User: The target is the putative esterase AF_2264: MEKDLKRFFKRDRFAEFLGIELLEAGEGYAKSRMQISKEHLNGIGTVHGGAIFTLADFTFAVASNSHGKVTVAINADISFMNAAKEGALIAEAREISRNHKLGTYTVEIKNDNGKLVAIFQGLAYIKKKEIECSK

The starting nanobody, numbered sequentially like the target, is: QVQLVESGGGLVQAGGSLRLSCAASGFDFEDRSFYWYRQAPGKEREWVAAIYDVNGRTEYADSVKGRFTISRDNAKNTVYLQMNSLKPEDTAVYYCYVYVKSDYWGQGTQVTVSA

Structure prediction before any mutation:
């Protein structure tokens, strides 16, 4: 359920620190937004690769956990296509394949103009434990 | 349907203050982050402030840090932008923004700061 998933992921303090907003979640899908601020910039004035990775990884975590079982990352890869300096970044995670043990996900990160900033590939391990959300 | 209505703009002398309001309807207000943007004539729309759904955390563009304060009143479904120590360069149309399955923008409210 989208509301339960959003509530669960509000606990992610590192995503909160970076100003990542979860926009949509469910059915192997997630969409997040990060408003770029000076705190995200590297020494040459573009968005730090670590901030982009965190946005992608957060969105991947939401998508992979969207089926109700605790699911953890076991591999992640990111390629940076274009620099970003201002505006917002949008991350969209899509489930590529899932079985009872493993899920694979692609995350595209784009700027406000729809230009591809990065692409991320994640592999997730599906645990037997259910996600427990409190009201 | 999702609606955002800005108000509180006007003409003010440099050094003065204004408080903008963004009345929101048509969605669950408490679950959403809200943003203020502004657009001066001939310029691109730029981000000003954010208030996040997580713990009410706020962030500001460097140009307004220490002068502007974003806040929310969940009982009134309203977001505010308190603008103090206004400068002529703050002159712009100010927009409220939210994402609810799509991007939604208010109509904007004009702020004009005279020297």
């Amino acid at each position: 359920m989208e509301k339960d998933l959003k509530r669960f992921f509000k606990r992610d303090r590192f995503a909160e620190f970076l100003g990542i907003e979860l926009l949509e979640a469910g059915e192997g899908y997630a969409k997040s937004r990060m408003q770029i601020s000076k705190e995200h910039l590297n020494g040459i004035g573009t968005v730090h690769g670590g901030a982009i990775f965190t946005l992608a990884d957060f969105t991947f975590a939401v998508a992979s956990n969207s089926h109700g079982k605790v699911t953890v990352a076991i591999n992640a890869d990111i390629s940076f296509m274009n620099a970003a300096k201002e505006g917002a970044l949008i991350a969209e995670a899509r489930e590529i394949s899932r079985n009872h043990k493993l899920g694979t996900y692609t995350v595209e990160i784009k700027n406000d103009n729809g230009k591809l900033v990065a692409i991320f590939q994640g592999l997730a391990y599906i645990k037997k434990k259910e996600i427990e959300c409190s009201k | 349907q999702v609606q955002l209505v800005e108000s509180g703009g006007g003409l003010v002398q440099a050094g003065g203050s204004l408080r903008l309001s963004c009345a929101a309807s048509g969605f669950d207000f408490e679950d959403r982050s809200f943003y203020w943007y502004r657009q001066a004539p001939g310029k691109e729309r730029e981000w000003v402030a954010a208030i996040y759904d997580v713990n009410g955390r706020t962030e500001y563009a460097d140009s307004v840090k220490g002068r502007f304060t974003i806040s929310r009143d969940n009982a009134k479904n309203t977001v505010y932008l308190q603008m103090n120590s206004l400068k002529p360069e703050d002159t712009a149309v100010y927009y409220c923004y939210v994402y609810v399955k799509s991007d939604y923008w208010g109509q904007g409210t004009q702020v004009t700061v005279s020297a």

Expert: All structures and binding effects here are inferred by computation, not observed.

User: What does Lys101→Asn in the binder's CDR3 do?

Expert: It is predicted to destabilize the complex greatly. Lys101 only grazes the target's Glu24, yet the mutant has no reliable binding pose. Losing a positive charge near that glutamate may matter, but so faint a contact does not explain so large an effect.

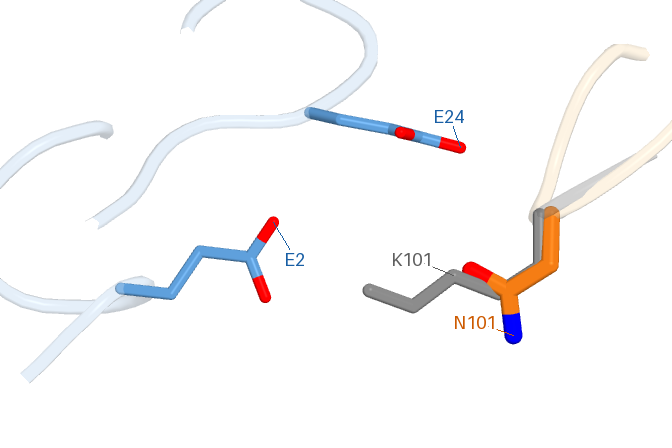
Lys101→Asn near target Glu2 and Glu24, with the old side chain gray, the new one orange and target residues blue. Dashes in these pictures mark polar contacts in a single prediction; the text counts only contacts that most of the models share.

User: What about Tyr35→Arg in CDR1, with Asp53→Tyr and Val54→Glu in CDR2?

Expert: This mutant ranks far worse. In the parent sequence, Tyr35 hydrogen-bonds to target Glu21 and Arg33, Asp53 rests against target Lys10, and Val54 touches both that lysine and target Glu16. The mutant cannot be placed with confidence, and no single edit can be blamed.

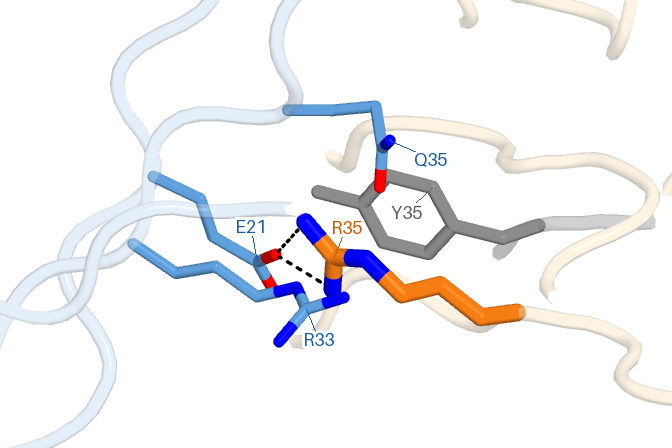
Tyr35→Arg beside target Glu21, Arg33 and Gln35.

User: And Tyr35→Glu alone?

Expert: It is predicted to be severely damaging. Besides making its hydrogen bonds, the tyrosine lies against target Arg33. Glutamate could in principle pair with that arginine, but it is shorter and would probably repel target Glu21. No dependable pose emerges to confirm this.

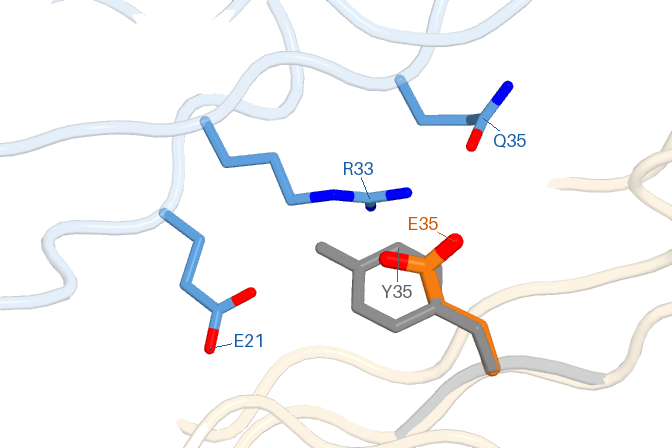
Tyr35→Glu laid onto the parent's pose, with target Glu21, Arg33 and Gln35.

User: How do Asp28→Pro and Ser33→Lys in CDR1 fare alongside Val54→Ile?

Expert: They come out far behind in the prediction, with no settled binding mode. In the parent sequence, Asp28 forms a salt bridge with target Lys3, and Ser33 sits against target Glu21. Proline removes the charge, while lysine and isoleucine add bulk at existing contacts, so any of them could contribute.

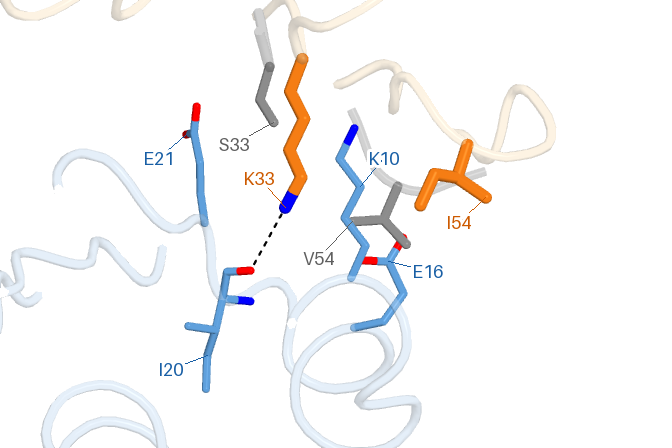
Ser33→Lys and Val54→Ile among target Lys10, Glu16, Ile20 and Glu21.

User: What happens with just Asp28→Val?

Expert: The mutant underperforms in silico. Valine gives up the salt bridge to target Lys3 and finds no lasting contact in its place. CDR2 also loses the contact of Asp53 with target Lys10 and the hydrogen bond from Asn55 to target Glu16. An acid here seems to help anchor the binder on the target's lysine-rich helix.

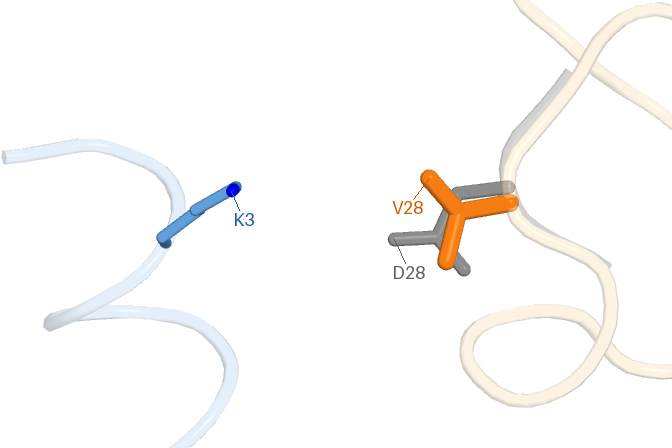
Asp28→Val next to target Lys3.

User: Suppose Tyr35→Trp is combined with Tyr52→Gln and Val54→Leu in CDR2.

Expert: That ranks much worse, so the starting design is still the parent sequence. Its Tyr52 lies against Gly19 in a target loop. The edits remove that ring and enlarge two other interface side chains, which may spoil the fit, but there is no trustworthy pose and their effects cannot be separated.

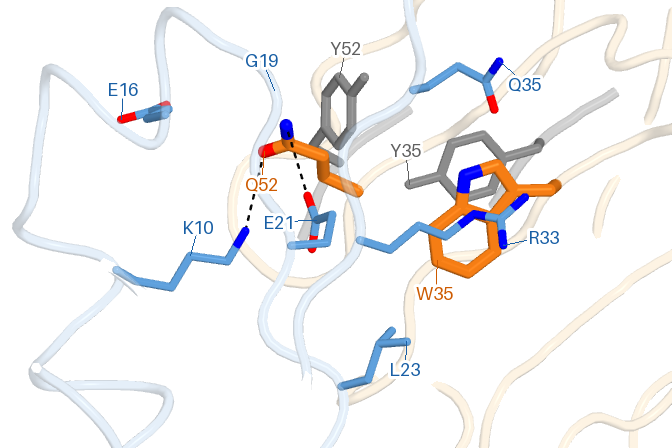
Tyr35→Trp and Tyr52→Gln, with target residues including Gly19, Glu21 and Arg33.

User: What does Asp53→Tyr do by itself?

Expert: It is predicted to stabilize the complex, and this mutant becomes the parent sequence. Tyrosine keeps the contact with target Lys10 and also reaches target Glu21, to which the binder's Ser33 gains a hydrogen bond. The broad ring probably covers the carbon stems of those side chains better than aspartate can. Its earlier failure beside Tyr35→Arg and Val54→Glu shows how a combination can hide a useful edit.

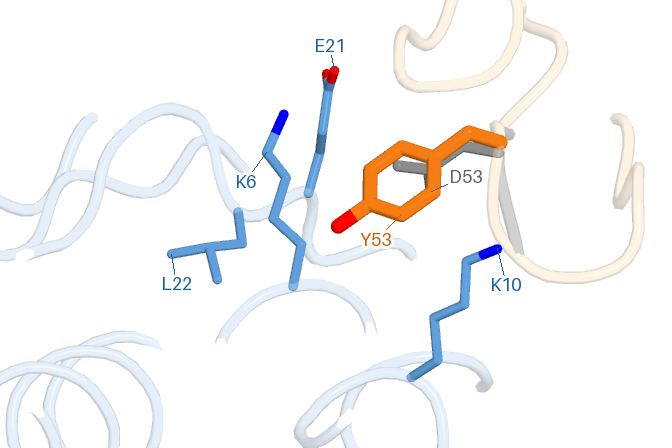
Asp53→Tyr with target Lys6, Lys10, Glu21 and Leu22.

User: What about Tyr35→His, with Arg57→Gly in CDR2 and Tyr97→Trp in CDR3?

Expert: This mutant outperforms the parent sequence in silico, and all three edits are carried forward. His35 keeps the hydrogen bonds to target Glu21 and Arg33 but no longer lies against the arginine. Trp97 takes up that packing, where Tyr97 hardly reached. Gly57 gives up the arginine's contacts with target Phe17.

Elsewhere, binder Arg32 gains a salt bridge to target Glu2, and binder Tyr52 settles against target Glu21. Hydrogen bonds from binder Ser33 to target Glu21 and from binder Tyr37 to target Gln35 disappear. Histidine and tryptophan may be sharing the old job of Tyr35, though the credit belongs to the set.

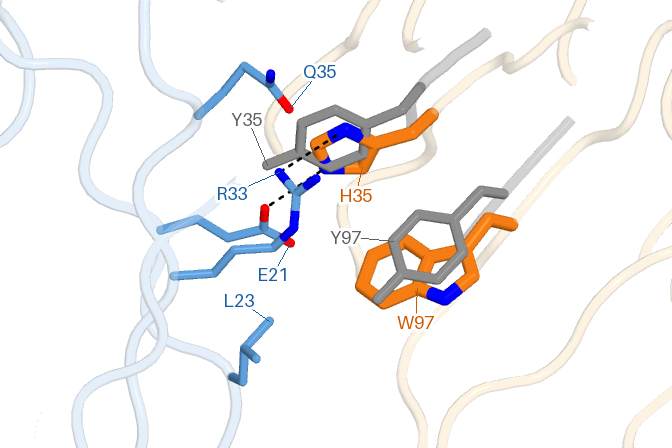
Tyr35→His and Tyr97→Trp around target Glu21, Leu23, Arg33 and Gln35.

User: And if His35→Tyr restores the original residue?

Expert: The reversal is predicted to be highly damaging. The histidine's hydrogen bonds to target Glu21 and Arg33 give way to an uncertain pose. Since tyrosine is accommodated in the starting design, context evidently matters: perhaps it no longer has room once the binder's Trp97 is present.

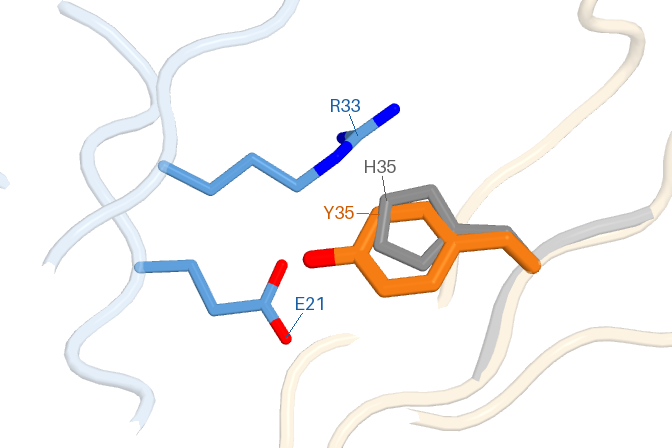
His35→Tyr superimposed on the parent's pose, beside target Glu21 and Arg33.

User: How does Ser33→Asp fare?

Expert: It ranks far below the parent sequence. Serine touches target Glu21, so aspartate would bring two negative charges together. Repulsion is a plausible cause, although the mutant yields no credible complex to inspect.

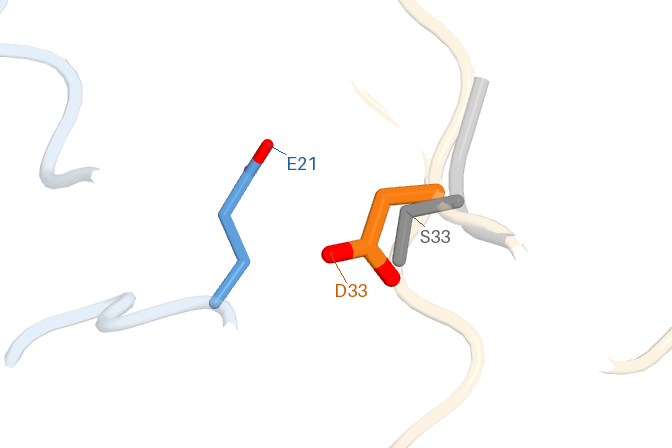
Ser33→Asp beside target Glu21.

User: What about Tyr99→Lys in CDR3?

Expert: It is predicted to destabilize the complex sharply. Tyr99 rests on Leu23 and Lys31 in the target's strands and hydrogen-bonds to target Glu24 and Lys31. With lysine, the binder finds no convincing position. A positive charge might suit the glutamate, but it would also approach the target's lysine, and the ring's packing surface is gone.

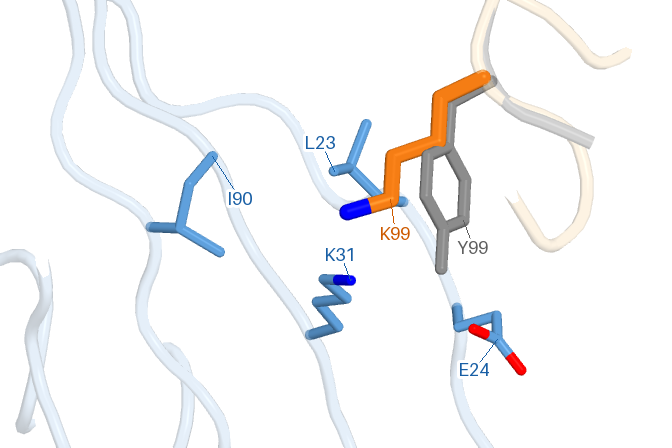
Tyr99→Lys laid onto the parent's pose, with target Leu23, Glu24 and Lys31.

User: What does Ser33→Tyr do?

Expert: It underperforms badly in silico. Tyrosine still touches target Glu21 and even adds a hydrogen bond to the backbone of target Leu22. However, binder Asp31 loses its salt bridge to target Lys3 and its backbone hydrogen bond with target Lys6, and binder Arg32 parts from target Glu2. The bulky ring seems to gain a local bond at the cost of CDR1's hold on the helix.

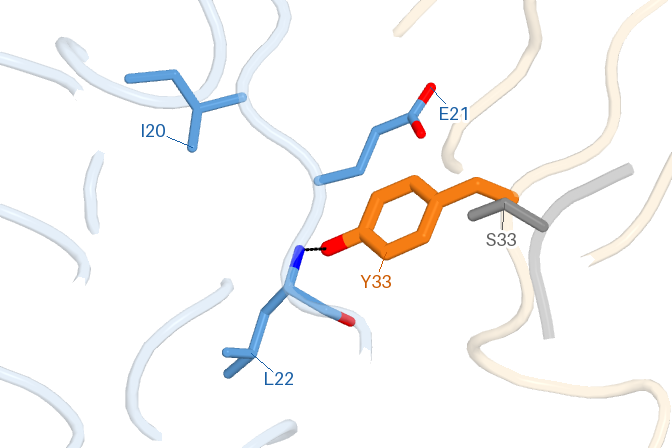
Ser33→Tyr with target Ile20, Glu21 and Leu22.

User: And Ser33→Ala?

Expert: It comes out behind in the prediction, though less severely. Alanine stays against target Glu21, and CDR2 picks up hydrogen bonds to target Glu16 and the backbone of target Leu22. Yet binder Asp31 and Tyr53 lose contacts with target Lys6, and the salt bridge to target Glu2 breaks again. Small size alone appears insufficient; serine's hydroxyl may help position the loop.

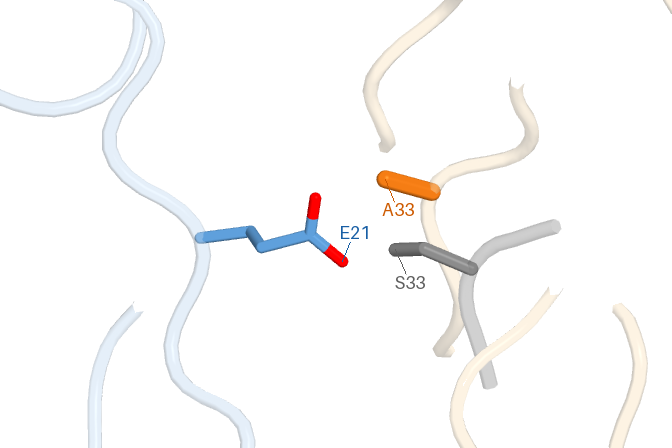
Ser33→Ala next to target Glu21.

User: What happens with Asn55→Arg in CDR2?

Expert: The edit is predicted to be advantageous and joins the parent sequence. Asparagine only brushes target Lys10 and Glu16. Arginine hydrogen-bonds to that lysine's backbone, lies along target Arg13 and Glu16, and forms a salt bridge with the glutamate. Binder Ser33 also regains a hydrogen bond to target Glu21. These gains apparently outweigh the nearby positive charge of target Arg13.

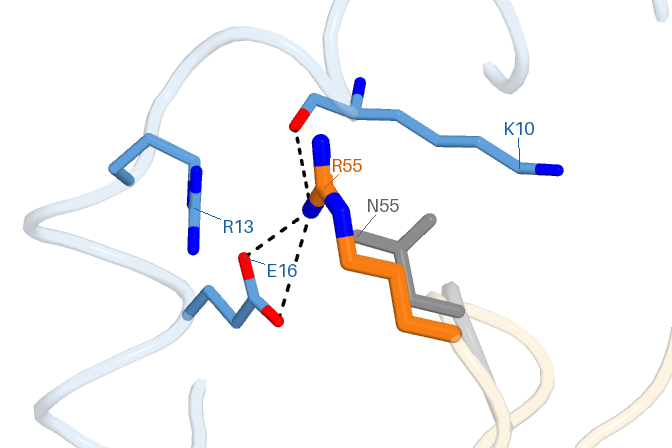
Asn55→Arg among target Lys10, Arg13 and Glu16.

User: How does Arg55→Tyr compare?

Expert: It ranks far worse. Tyrosine still lies against target Arg13 and Glu16 but makes neither the salt bridge nor the backbone hydrogen bond. Binder Arg32 and Ser33 also lose their respective contacts with target Glu2 and Glu21. This suggests that position 55 benefits from arginine's polar interactions, beyond simply filling space.

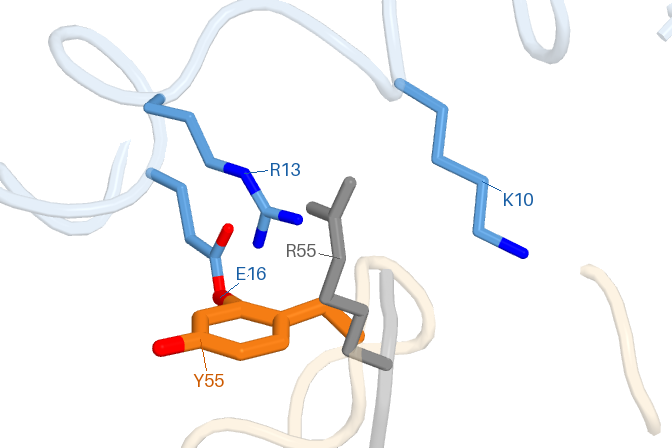
Arg55→Tyr with target Lys10, Arg13 and Glu16.

User: What about His35→Gln, Tyr52→Phe and Arg55→His together?

Expert: They are predicted to be very damaging, leaving the pose undefined. Glutamine may not reproduce the histidine's bonds to target Glu21 and Arg33, phenylalanine drops the hydroxyl from a ring touching target Glu21, and the short, mostly neutral His55 is unlikely to keep the salt bridge to target Glu16. Their separate shares are unknown.

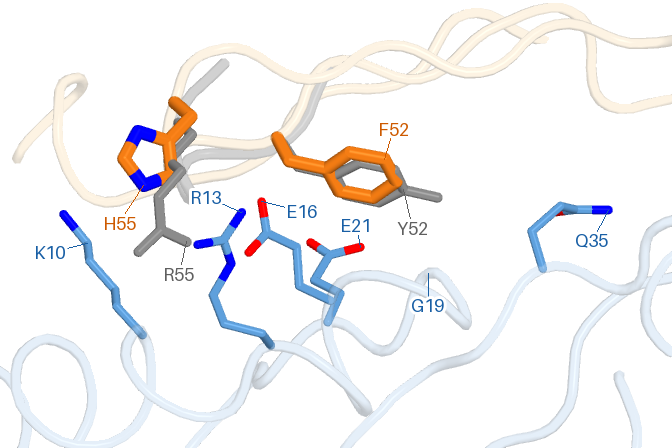
Arg55→His and Tyr52→Phe on the parent's pose, with target residues including Arg13, Glu16 and Glu21.

User: And Ser33→Tyr with Arg55→His and Tyr99→Gln?

Expert: This mutant falls far behind in the prediction and cannot be reliably positioned. It replaces the binder's partners for target Glu21, Glu16 and Glu24 at once. Ser33→Tyr fares poorly alone in the previous parent sequence, but the other edits may add to the loss.

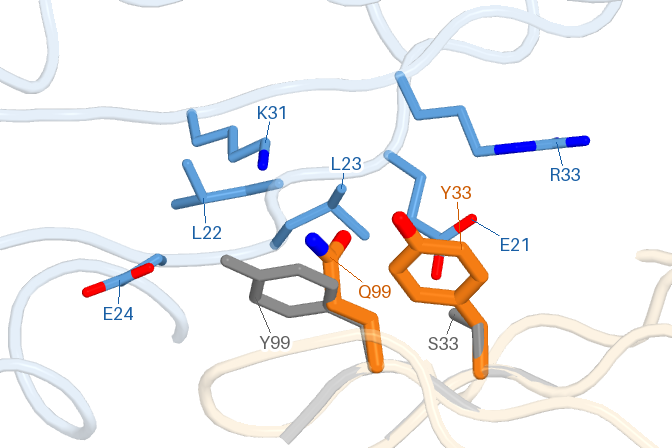
Tyr99→Gln and Ser33→Tyr overlaid on the parent's pose, near target Glu21, Leu23, Glu24 and Lys31.

User: How does Asp31→Glu in CDR1 do with Tyr52→His and Tyr53→His?

Expert: The mutant underperforms heavily in silico, and the parent sequence stays. There, Asp31 engages target Lys3 and Lys6, Tyr52 covers target Glu21, and Tyr53 leans on target Lys6 and Lys10. A longer acid and smaller rings could disturb these fits, but with no clear pose the cause remains open.

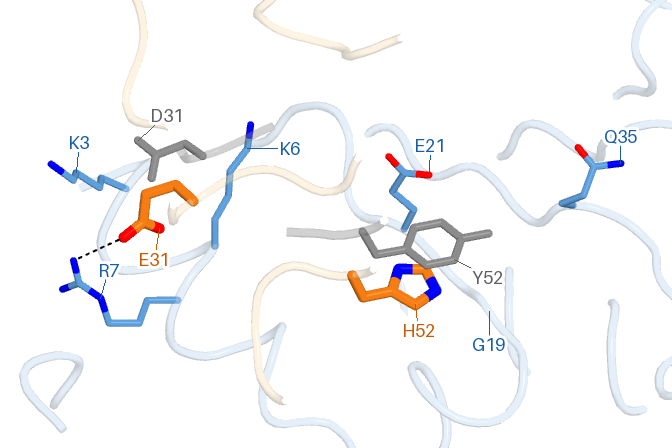
Asp31→Glu and Tyr52→His, with target residues including Lys3, Lys6, Gly19 and Glu21.

User: Which design is best overall, and what does this target want from a binder?

Expert: The best carries Tyr35→His, Asp53→Tyr, Asn55→Arg, Arg57→Gly and Tyr97→Trp. It ranks far better than the start and has a confidently predicted interface. Its sequence is: QVQLVESGGGLVQAGGSLRLSCAASGFDFEDRSFHWYRQAPGKEREWVAAIYYVRGGTEYADSVKGRFTISRDNAKNTVYLQMNSLKPEDTAVYYCWVYVKSDYWGQGTQVTVSA

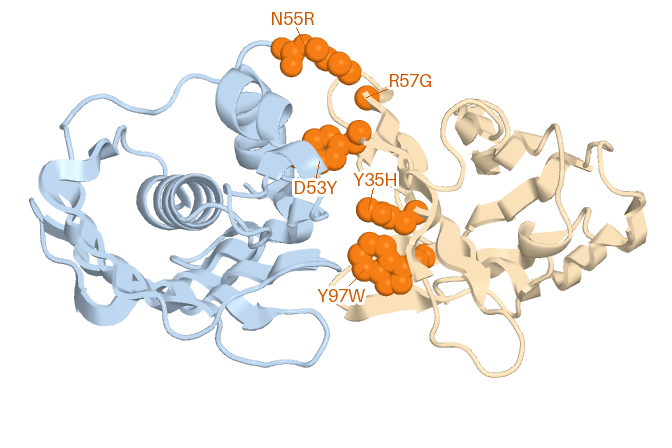
The whole final complex, with the target pale blue, the binder pale orange and side chains that differ from the start as orange spheres.

Against the target's helical residues, the predictions favor matched charges: binder Asp28 and Asp31 for target Lys3, binder Arg32 for target Glu2, and a long, basic arginine at binder position 55 for target Glu16. They also favor tyrosine at binder position 53, lying over target Lys6 and Lys10.

Against the strands, they favor a small, polar Ser33 facing target Glu21, and His35 bridging target Glu21 and Arg33 while the binder's Trp97 covers that arginine, a pairing seen only together with Gly57. Binder Tyr99 supplies a ring for target Leu23 and Lys31 and a hydrogen bond for target Glu24. The binder's Tyr37, Trp47, Tyr52 and Val54 add contacts, though none is tested alone.

The predictions disfavor acids at binder positions 33 and 35, bulk or loss of the hydroxyl at 33, and tyrosine at 35 alongside Trp97. They also weigh against removing the charge at 28 or 55, trading the ring at 99 for lysine, and changing Lys101 to asparagine, despite how little that residue touches the target.